Biochemist: Which surface of the target does this nanobody cover?

Structural biologist: A helical patch and its neighboring loops on a bacterial glutaredoxin arsenate reductase. Structures and outcomes here are all computed, with each verdict coming from a modelled interface rather than an assay.

Biochemist: These are the sequences, numbered sequentially rather than by an antibody scheme.

Target: MKYKVAFVCVHNSCRSQMAEGWAKKLGGDIFEVYSAGTEKYPEVKPLAVQVMEEVGVDMSEHKPKLISDIPEVLDILITMGCNVTCPFVPNKHKEDWGLVDPSGGSIDDFRKTRDVIKRKVEELIERVKNGELLLN

Starting nanobody: QVQLVESGGGLVQPGGSLRLSCVASGFTLRTYLNNWFRQAPGKEREFVAGVVLLEGITYYADSVKGRFTVSRDDAKNTVYLQMNSLKPEDTGVYYCKRYDLSRGSGLWGQGTQVTVSS

Folding the sequences together gives this model.
């Protein structure tokens, strides 16, 4: 059985998309991975796709989604910094990663965010596998 | 149907130049990213260069910066990769990939062979 994890930011165009990419690549054996935004946005940021492609993570099937497009109940909810108005989604464990939005910045800003997200996903996977979260 | 066709590959001596073309058909628009990748025998496919089509912003892998240039001809729905100062390590099959960032789809071309050898 896989745990349902969703990554959420405002537009689902950058941070949550990169997190989805990393979580699918690194934790696909234990997670059903989703991502969503709290507001409509027309596209995934090109630089987000670009920096993930640089490290071999294929994001070609990624698109912006809304909270209504993900499961109504989650095991794990990760917010990327939409701390002000993130709608409630029932979950067993919630974290805010409080990540800086690299939008409007340089490709190096996107690379830094990409790499921070990788580390946080790796740490999350380890915590789940070690039974450190209350998911039952 | 939507297709990408690469052309312009071939055999070239070290220091030479080639221009690859990626012609798109069946596409109508929008929010596109167009990347070039290459794959040498026995290696994983790697990013080479790309362009965000609406903005015209280009990006390059460190290994090709200063030698390769991405350009486009919107009237012909074509993206080009100008490859100068070619080295034997540039040898491989070059692929064009176009992303629809709104619908979440990507399309690969069939590839064109580039061989840099004396």
């Amino acid at each position: 059985m896989k745990y349902k994890v969703a990554f959420v930011c405002v537009h689902n165009s950058c941070r949550s998309q990169m997190a989805e990419g990393w979580a699918k690549k690194l934790g696909g054996d234990i997670f059903e991975v989703y991502s969503a935004g709290t507001e409509k946005y027309p596209e995934v940021k090109p630089l987000a796709v670009q920096v993930m492609e640089e490290v071999g993570v294929d994001m070609s099937e990624h698109k912006p989604k809304l909270i209504s497009d993900i499961p109504e109940v989650l095991d794990i909810l990760i917010t990327m910094g939409c701390n002000v108005t993130c709608p409630f989604v029932p979950n067993k464990h919630k974290e805010d990663w409080g990540l800086v939005d690299p939008s409007g910045g340089s490709i190096d800003d996107f690379r830094k965010t990409r790499d921070v997200i990788k580390r946080k996903v790796e740490e999350l996977i380890e915590r789940v596998k070690n039974g450190e979260l209350l998911l039952n | 149907q939507v297709q990408l066709v690469e052309s312009g590959g071939g055999l070239v001596q070290p220091g030479g130049s080639l221009r690859l073309s990626c012609v798109a058909s069946g596409f109508t628009l929008r929010t596109y990213l167009n990347n070039w990748f290459r794959q040498a025998p026995g290696k994983e496919r790697e990013f080479v260069a790309g362009v965000v089509l609406l903005e015209g912003i280009t990006y390059y892998a460190d290994s090709v910066k200063g030698r390769f240039t991405v350009s486009r001809d919107d009237a012909k729905n074509t993206v080009y990769l100008q490859m100068n100062s070619l080295k034997p390590e540039d040898t491989g099959v070059y692929y064009c990939k176009r992303y629809d960032l709104s619908r979440g789809s990507g399309l690969w071309g069939q590839g064109t062979q580039v061989t840099v050898s004396s």

Would Asn34Val, Ile57Ser and Leu101Ile improve this template?

Structural biologist: Probably not; it looks far worse, with no reliable placement on the target. Binder positions 34 and 57 have no stable contacts, while Leu101 in CDR3 rests on target Pro46 and Val49 and makes a backbone hydrogen bond with Val44. No single substitution can be blamed.

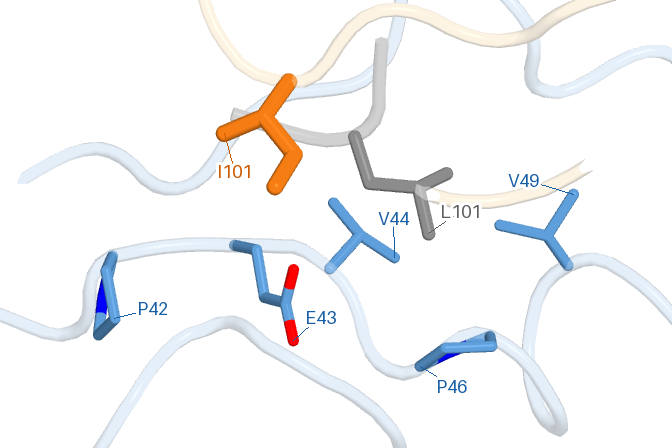
Leu101Ile overlaid on the template's pose near target Val44, Pro46 and Val49, with the old side chain gray, the new orange and target residues blue. The close-ups each come from a single predicted structure, whose polar contacts are dashed; a bond that most other predictions lack is treated as absent in the text.

Biochemist: Could Val52Ile with Leu101Ile give a tighter hold?

Structural biologist: No, the predicted hold is much looser, and the docking uncertain. The template's Val52, in CDR2, and Leu101 both touch target Pro46, so reshaping them together may spoil that fit.

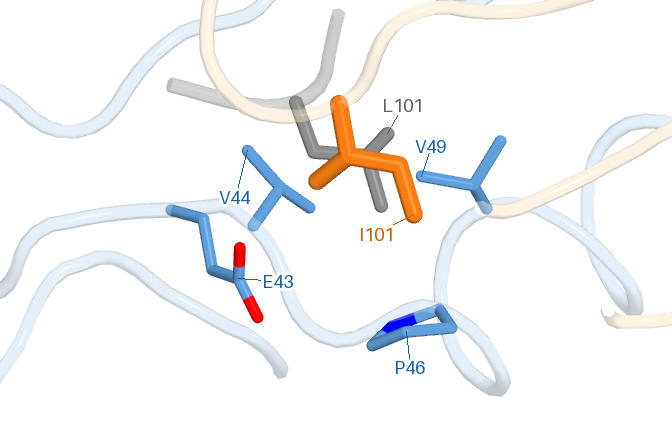
Leu101Ile beside target Val44, Pro46 and Val49.

Biochemist: Tell me what Tyr59Phe and Gly104Thr do to affinity.

Structural biologist: They lower predicted affinity sharply, leaving no dependable complex. Binder Tyr59 lies against target Leu47, Gln50 and Ile107, and Gly104 grazes the target's Ser60–Lys63 loop. Either the lost hydroxyl or a stiffer, bulkier CDR3 could be responsible.

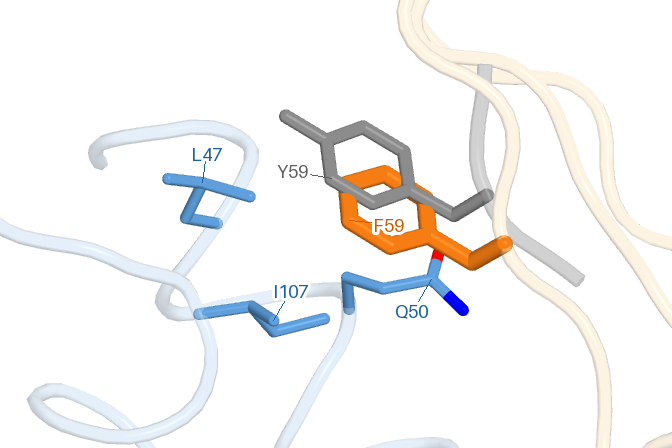
Tyr59Phe beside target Leu47, Gln50 and Ile107.

Biochemist: Does a candidate with Leu29Phe and Arg103Val stick better?

Structural biologist: No, modelled binding is worse. Binder position 29 makes no lasting contact either way, and 103 only brushes target Lys63 before and after. The contacts don't explain the drop.

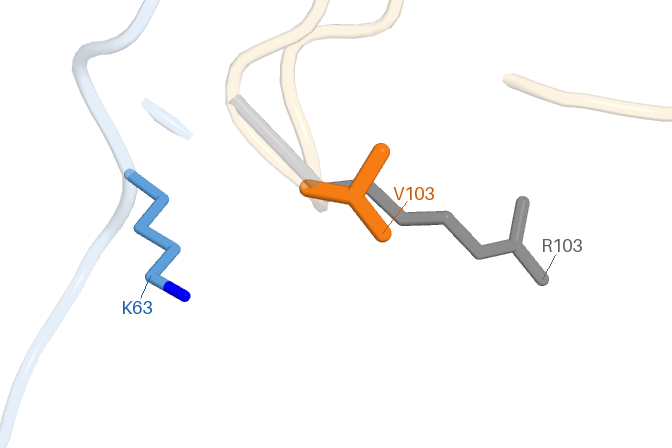
Arg103Val near target Lys63.

Biochemist: What happens with Leu33Glu, Val52Ile and Lys97Asn?

Structural biologist: Predicted binding gets far weaker, with no settled orientation. Position 52 borders target Pro46, binder Leu33 covers target Val49, and Lys97 forms salt bridges with target Glu53 and Asp58. Placing a charge against valine while removing the partner of those acids is plausibly costly.

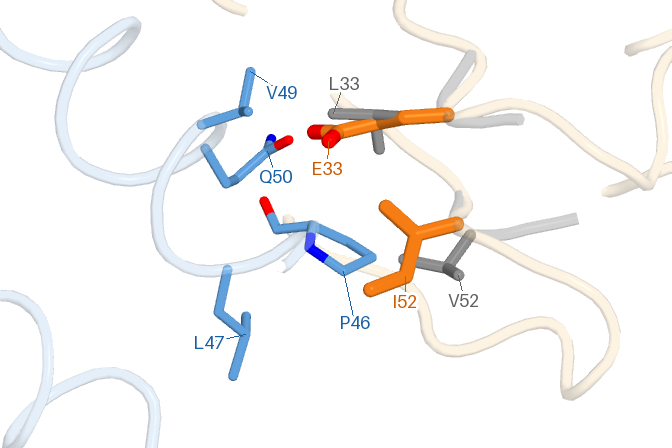
Leu33Glu and Val52Ile overlaid on the template's pose near target Pro46 and Val49.

Biochemist: Would Gly104Leu and Gly106Leu make the binder better?

Structural biologist: Probably not; it looks far worse and cannot be placed with confidence. Both template glycines skim the target loop around Ser60, where leucines may lack room or restrict the binder's backbone.

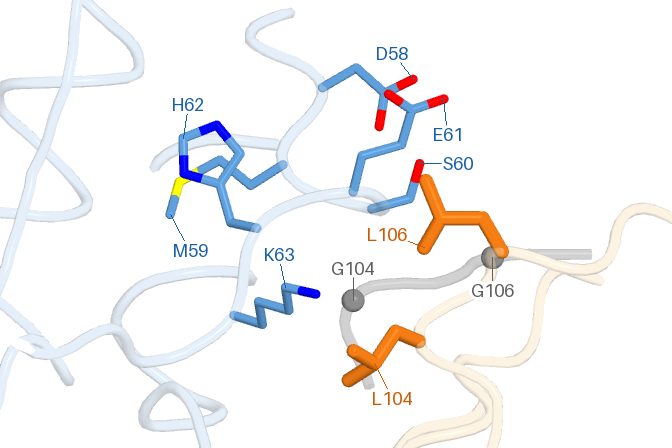
Gly104Leu and Gly106Leu overlaid on the template's pose along target Asp58–Lys63.

Biochemist: Could Val52Ile and Tyr99Asn tighten the hold?

Structural biologist: Yes, a tighter hold is predicted, and this becomes the template. Ile52 still meets target Pro46. Asn99 keeps the tyrosine's hydrogen bond to target Glu53 but gives up its packing on Val49, Glu53 and Ser60. Binder Asn35 gains a hydrogen bond to target Glu53, Lys97 gains one to target Ser60, and Ser102 reaches target Glu43. The smaller residue may let CDR3 settle, though neither substitution is isolated.

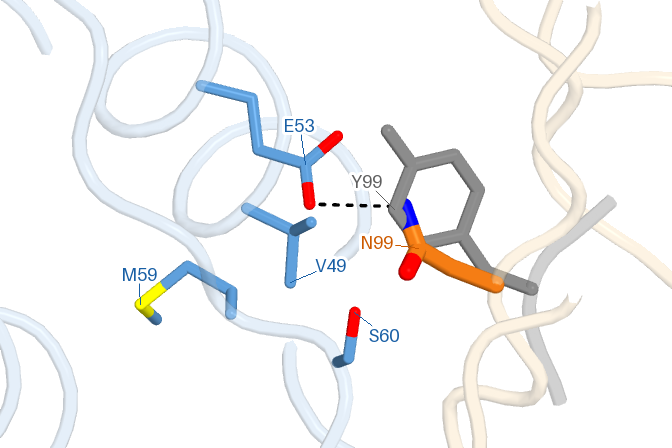
Tyr99Asn beside target Val49, Glu53 and Ser60.

Biochemist: What do Ser102Arg and Ser105Leu do to affinity?

Structural biologist: They raise predicted affinity, so both carry forward. Arg102 adds a salt bridge to the serine's contact with target Glu43, which binder Tyr32 now also touches and hydrogen-bonds. Leu105 retains the backbone hydrogen bond to target Ser60. Charge pairing is an appealing explanation, but the leucine may contribute.

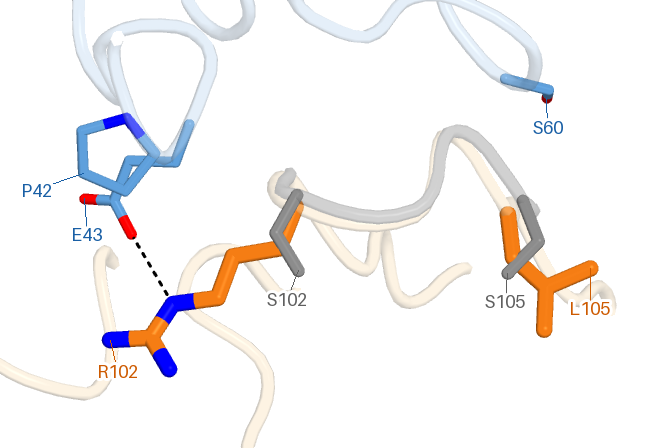
Ser102Arg and Ser105Leu near target Glu43 and Ser60.

Biochemist: Do Arg102Asn and Gly104Tyr help it stick?

Structural biologist: No, modelled binding is far worse, and the arrangement is unresolved. Asparagine cannot keep the salt bridge to target Glu43, and tyrosine may crowd the target's Ser60–Lys63 loop.

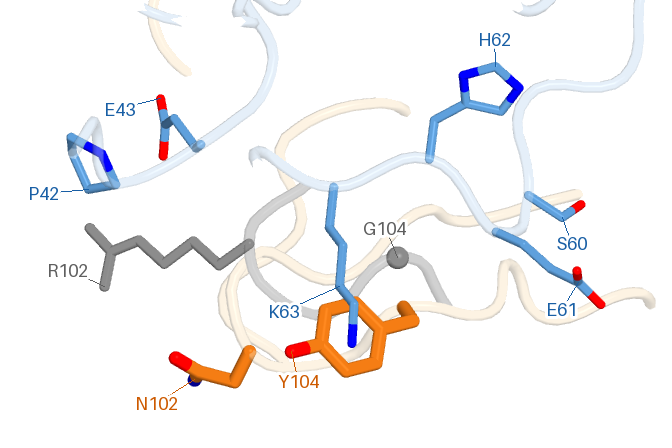
Arg102Asn and Gly104Tyr overlaid on the template's pose near target Glu43 and Ser60–Lys63.

Biochemist: What if we go with Asn34Val, Asn35Phe and Leu101Ile?

Structural biologist: Predicted binding improves greatly, making this the template. In CDR1, Val34 stays off the interface, while Phe35 trades a hydrogen bond to target Gln50 for packing across Val49, Gln50 and Glu53. Ile101 keeps the backbone bond and its contacts with target Val44 and Pro46, but shifts from Val49 to Glu43. Binder Asn99 picks up target Val49, while Tyr32 loses target Glu43 and Leu33 loses target Gln50.

The aromatic ring probably covers the helix well. Still, Asn34Val and Leu101Ile both appear in a much poorer candidate earlier, so context seems to matter, and none earns sole credit.

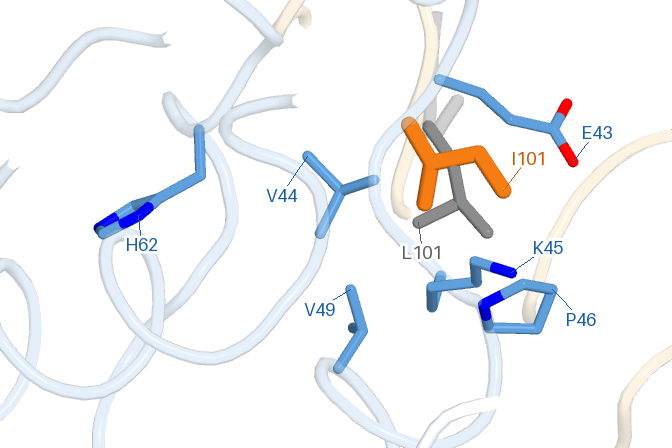
Leu101Ile among target Glu43, Val44, Pro46 and Val49.

Biochemist: Would Phe35Met, Ile101Thr and Arg102Tyr be an improvement?

Structural biologist: Probably not; it looks far worse, without a trustworthy complex. The binder gives up its ring over the target helix, some hydrophobic surface beside target Pro46, and the charge facing target Glu43. Any could matter.

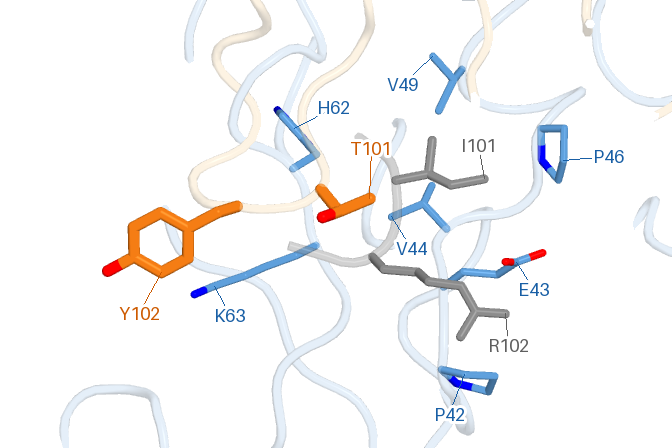
Ile101Thr and Arg102Tyr overlaid on the template's pose near target Glu43, Val44 and Pro46.

Biochemist: Could Asn99Tyr and Ile101Leu give a tighter hold?

Structural biologist: No, a much looser one is predicted. Both restored residues regain their earlier contacts, Tyr99 with target Glu53 and Ser60, and Leu101 with target Val49. Binder Phe47 also picks up target Gln50. But Arg102 loses target Glu43, salt bridge included, which suggests the extra packing comes at the expense of CDR3's position.

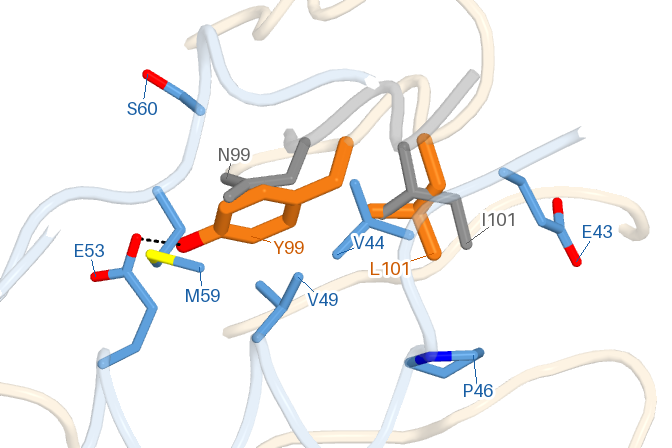
Ile101Leu and Asn99Tyr near target Glu43, Val49, Glu53 and Ser60.

Biochemist: Tell me how Asn99Leu, Ile101Phe and Gly104His affect affinity.

Structural biologist: They lower it steeply in the prediction, and the docking becomes unreliable. Leucine cannot make Asn99's side-chain hydrogen bond to target Glu53, and the new rings may not fit beside target Val44 and the Ser60–Lys63 loop.

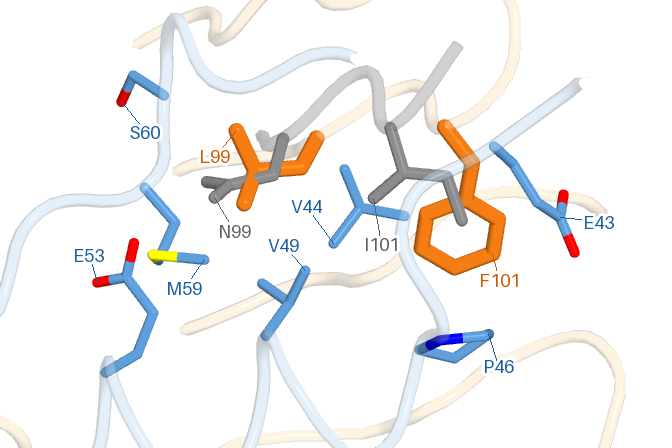
Ile101Phe and Asn99Leu near target Val44, Pro46, Val49 and Glu53.

Biochemist: Does it stick better with Leu33Arg, Lys97Glu and Asn99Leu?

Structural biologist: No, computed binding is far worse, with no clear placement. Glu97 would face target Glu53 and Asp58, probably turning attraction into repulsion. Arg33 would put charge against nonpolar target Pro46 and Val49, and Leu99 again removes a hydrogen-bond donor.

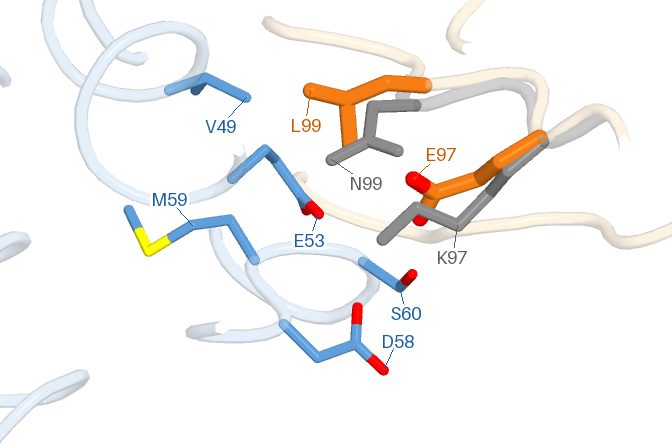
Asn99Leu and Lys97Glu overlaid on the template's pose near target Glu53, Asp58 and Ser60.

Biochemist: What happens to binding with Ile52Trp and Gly106Tyr?

Structural biologist: It is expected to weaken greatly, and no convincing complex emerges. The template's Ile52 sits against target Pro46, and Gly106 now makes a backbone hydrogen bond with target Ser60. Large aromatics may overfill either spot.

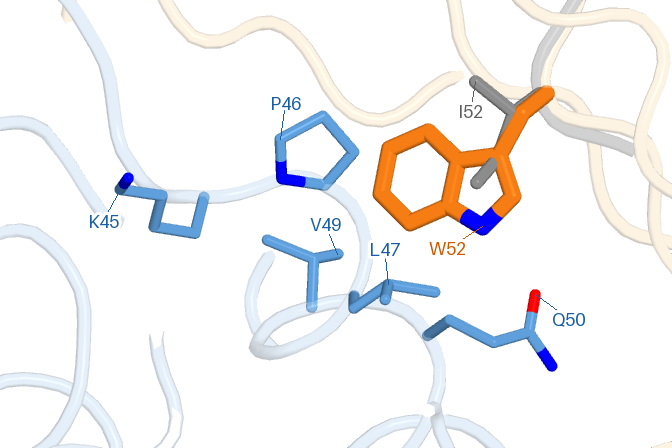
Ile52Trp overlaid on the template's pose near target Pro46 and Leu47.

Biochemist: Would Asn99Arg, Ile101Leu and Gly104Ser make it better?

Structural biologist: Probably not; it looks far worse, and its position is uncertain. Arginine could pair with target Glu53 but may be too long for Asn99's place. Leu101 alters the fit near target Val44, and Ser104 may constrain CDR3 beside target Ser60.

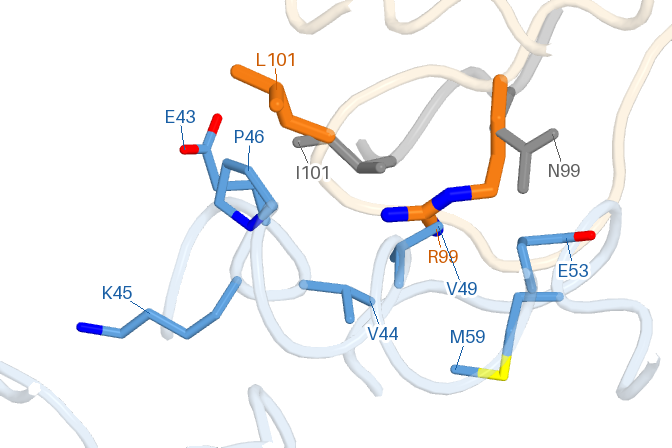
Ile101Leu and Asn99Arg overlaid on the template's pose near target Val44, Val49 and Glu53.

Biochemist: Which design comes out best?

Structural biologist: The template carrying Asn34Val, Asn35Phe, Val52Ile, Tyr99Asn, Leu101Ile, Ser102Arg and Ser105Leu. It is predicted to bind far better than the start, with a confidently modelled interface.

Final nanobody: QVQLVESGGGLVQPGGSLRLSCVASGFTLRTYLVFWFRQAPGKEREFVAGVILLEGITYYADSVKGRFTVSRDDAKNTVYLQMNSLKPEDTGVYYCKRNDIRRGLGLWGQGTQVTVSS

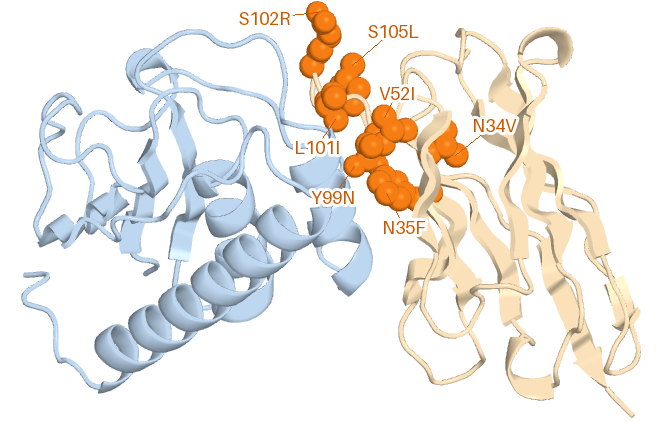
The final complex, with the target pale blue, the binder pale orange and side chains that differ from the start as orange spheres.

Biochemist: So what does this target want from a binder?

Structural biologist: The predictions favor hydrophobic cover for the target helix from Pro46 to Glu54: medium aliphatic side chains at binder positions 33, 52 and 101, and aromatics at 35, 37, 47 and 59. They favor positive charges opposite the acids, with binder Lys97 facing target Glu53 and Asp58, and Arg102 facing target Glu43. A compact hydrogen-bond donor suits binder position 99, and the CDR3 backbone should stay within bonding reach of target Val44 and Ser60.

They argue against charge at binder position 33, losing either basic residue, large rings at 52, 99 or 101, and replacing the glycines at 104 and 106. Since every candidate changes several residues, these preferences remain inferences from combinations.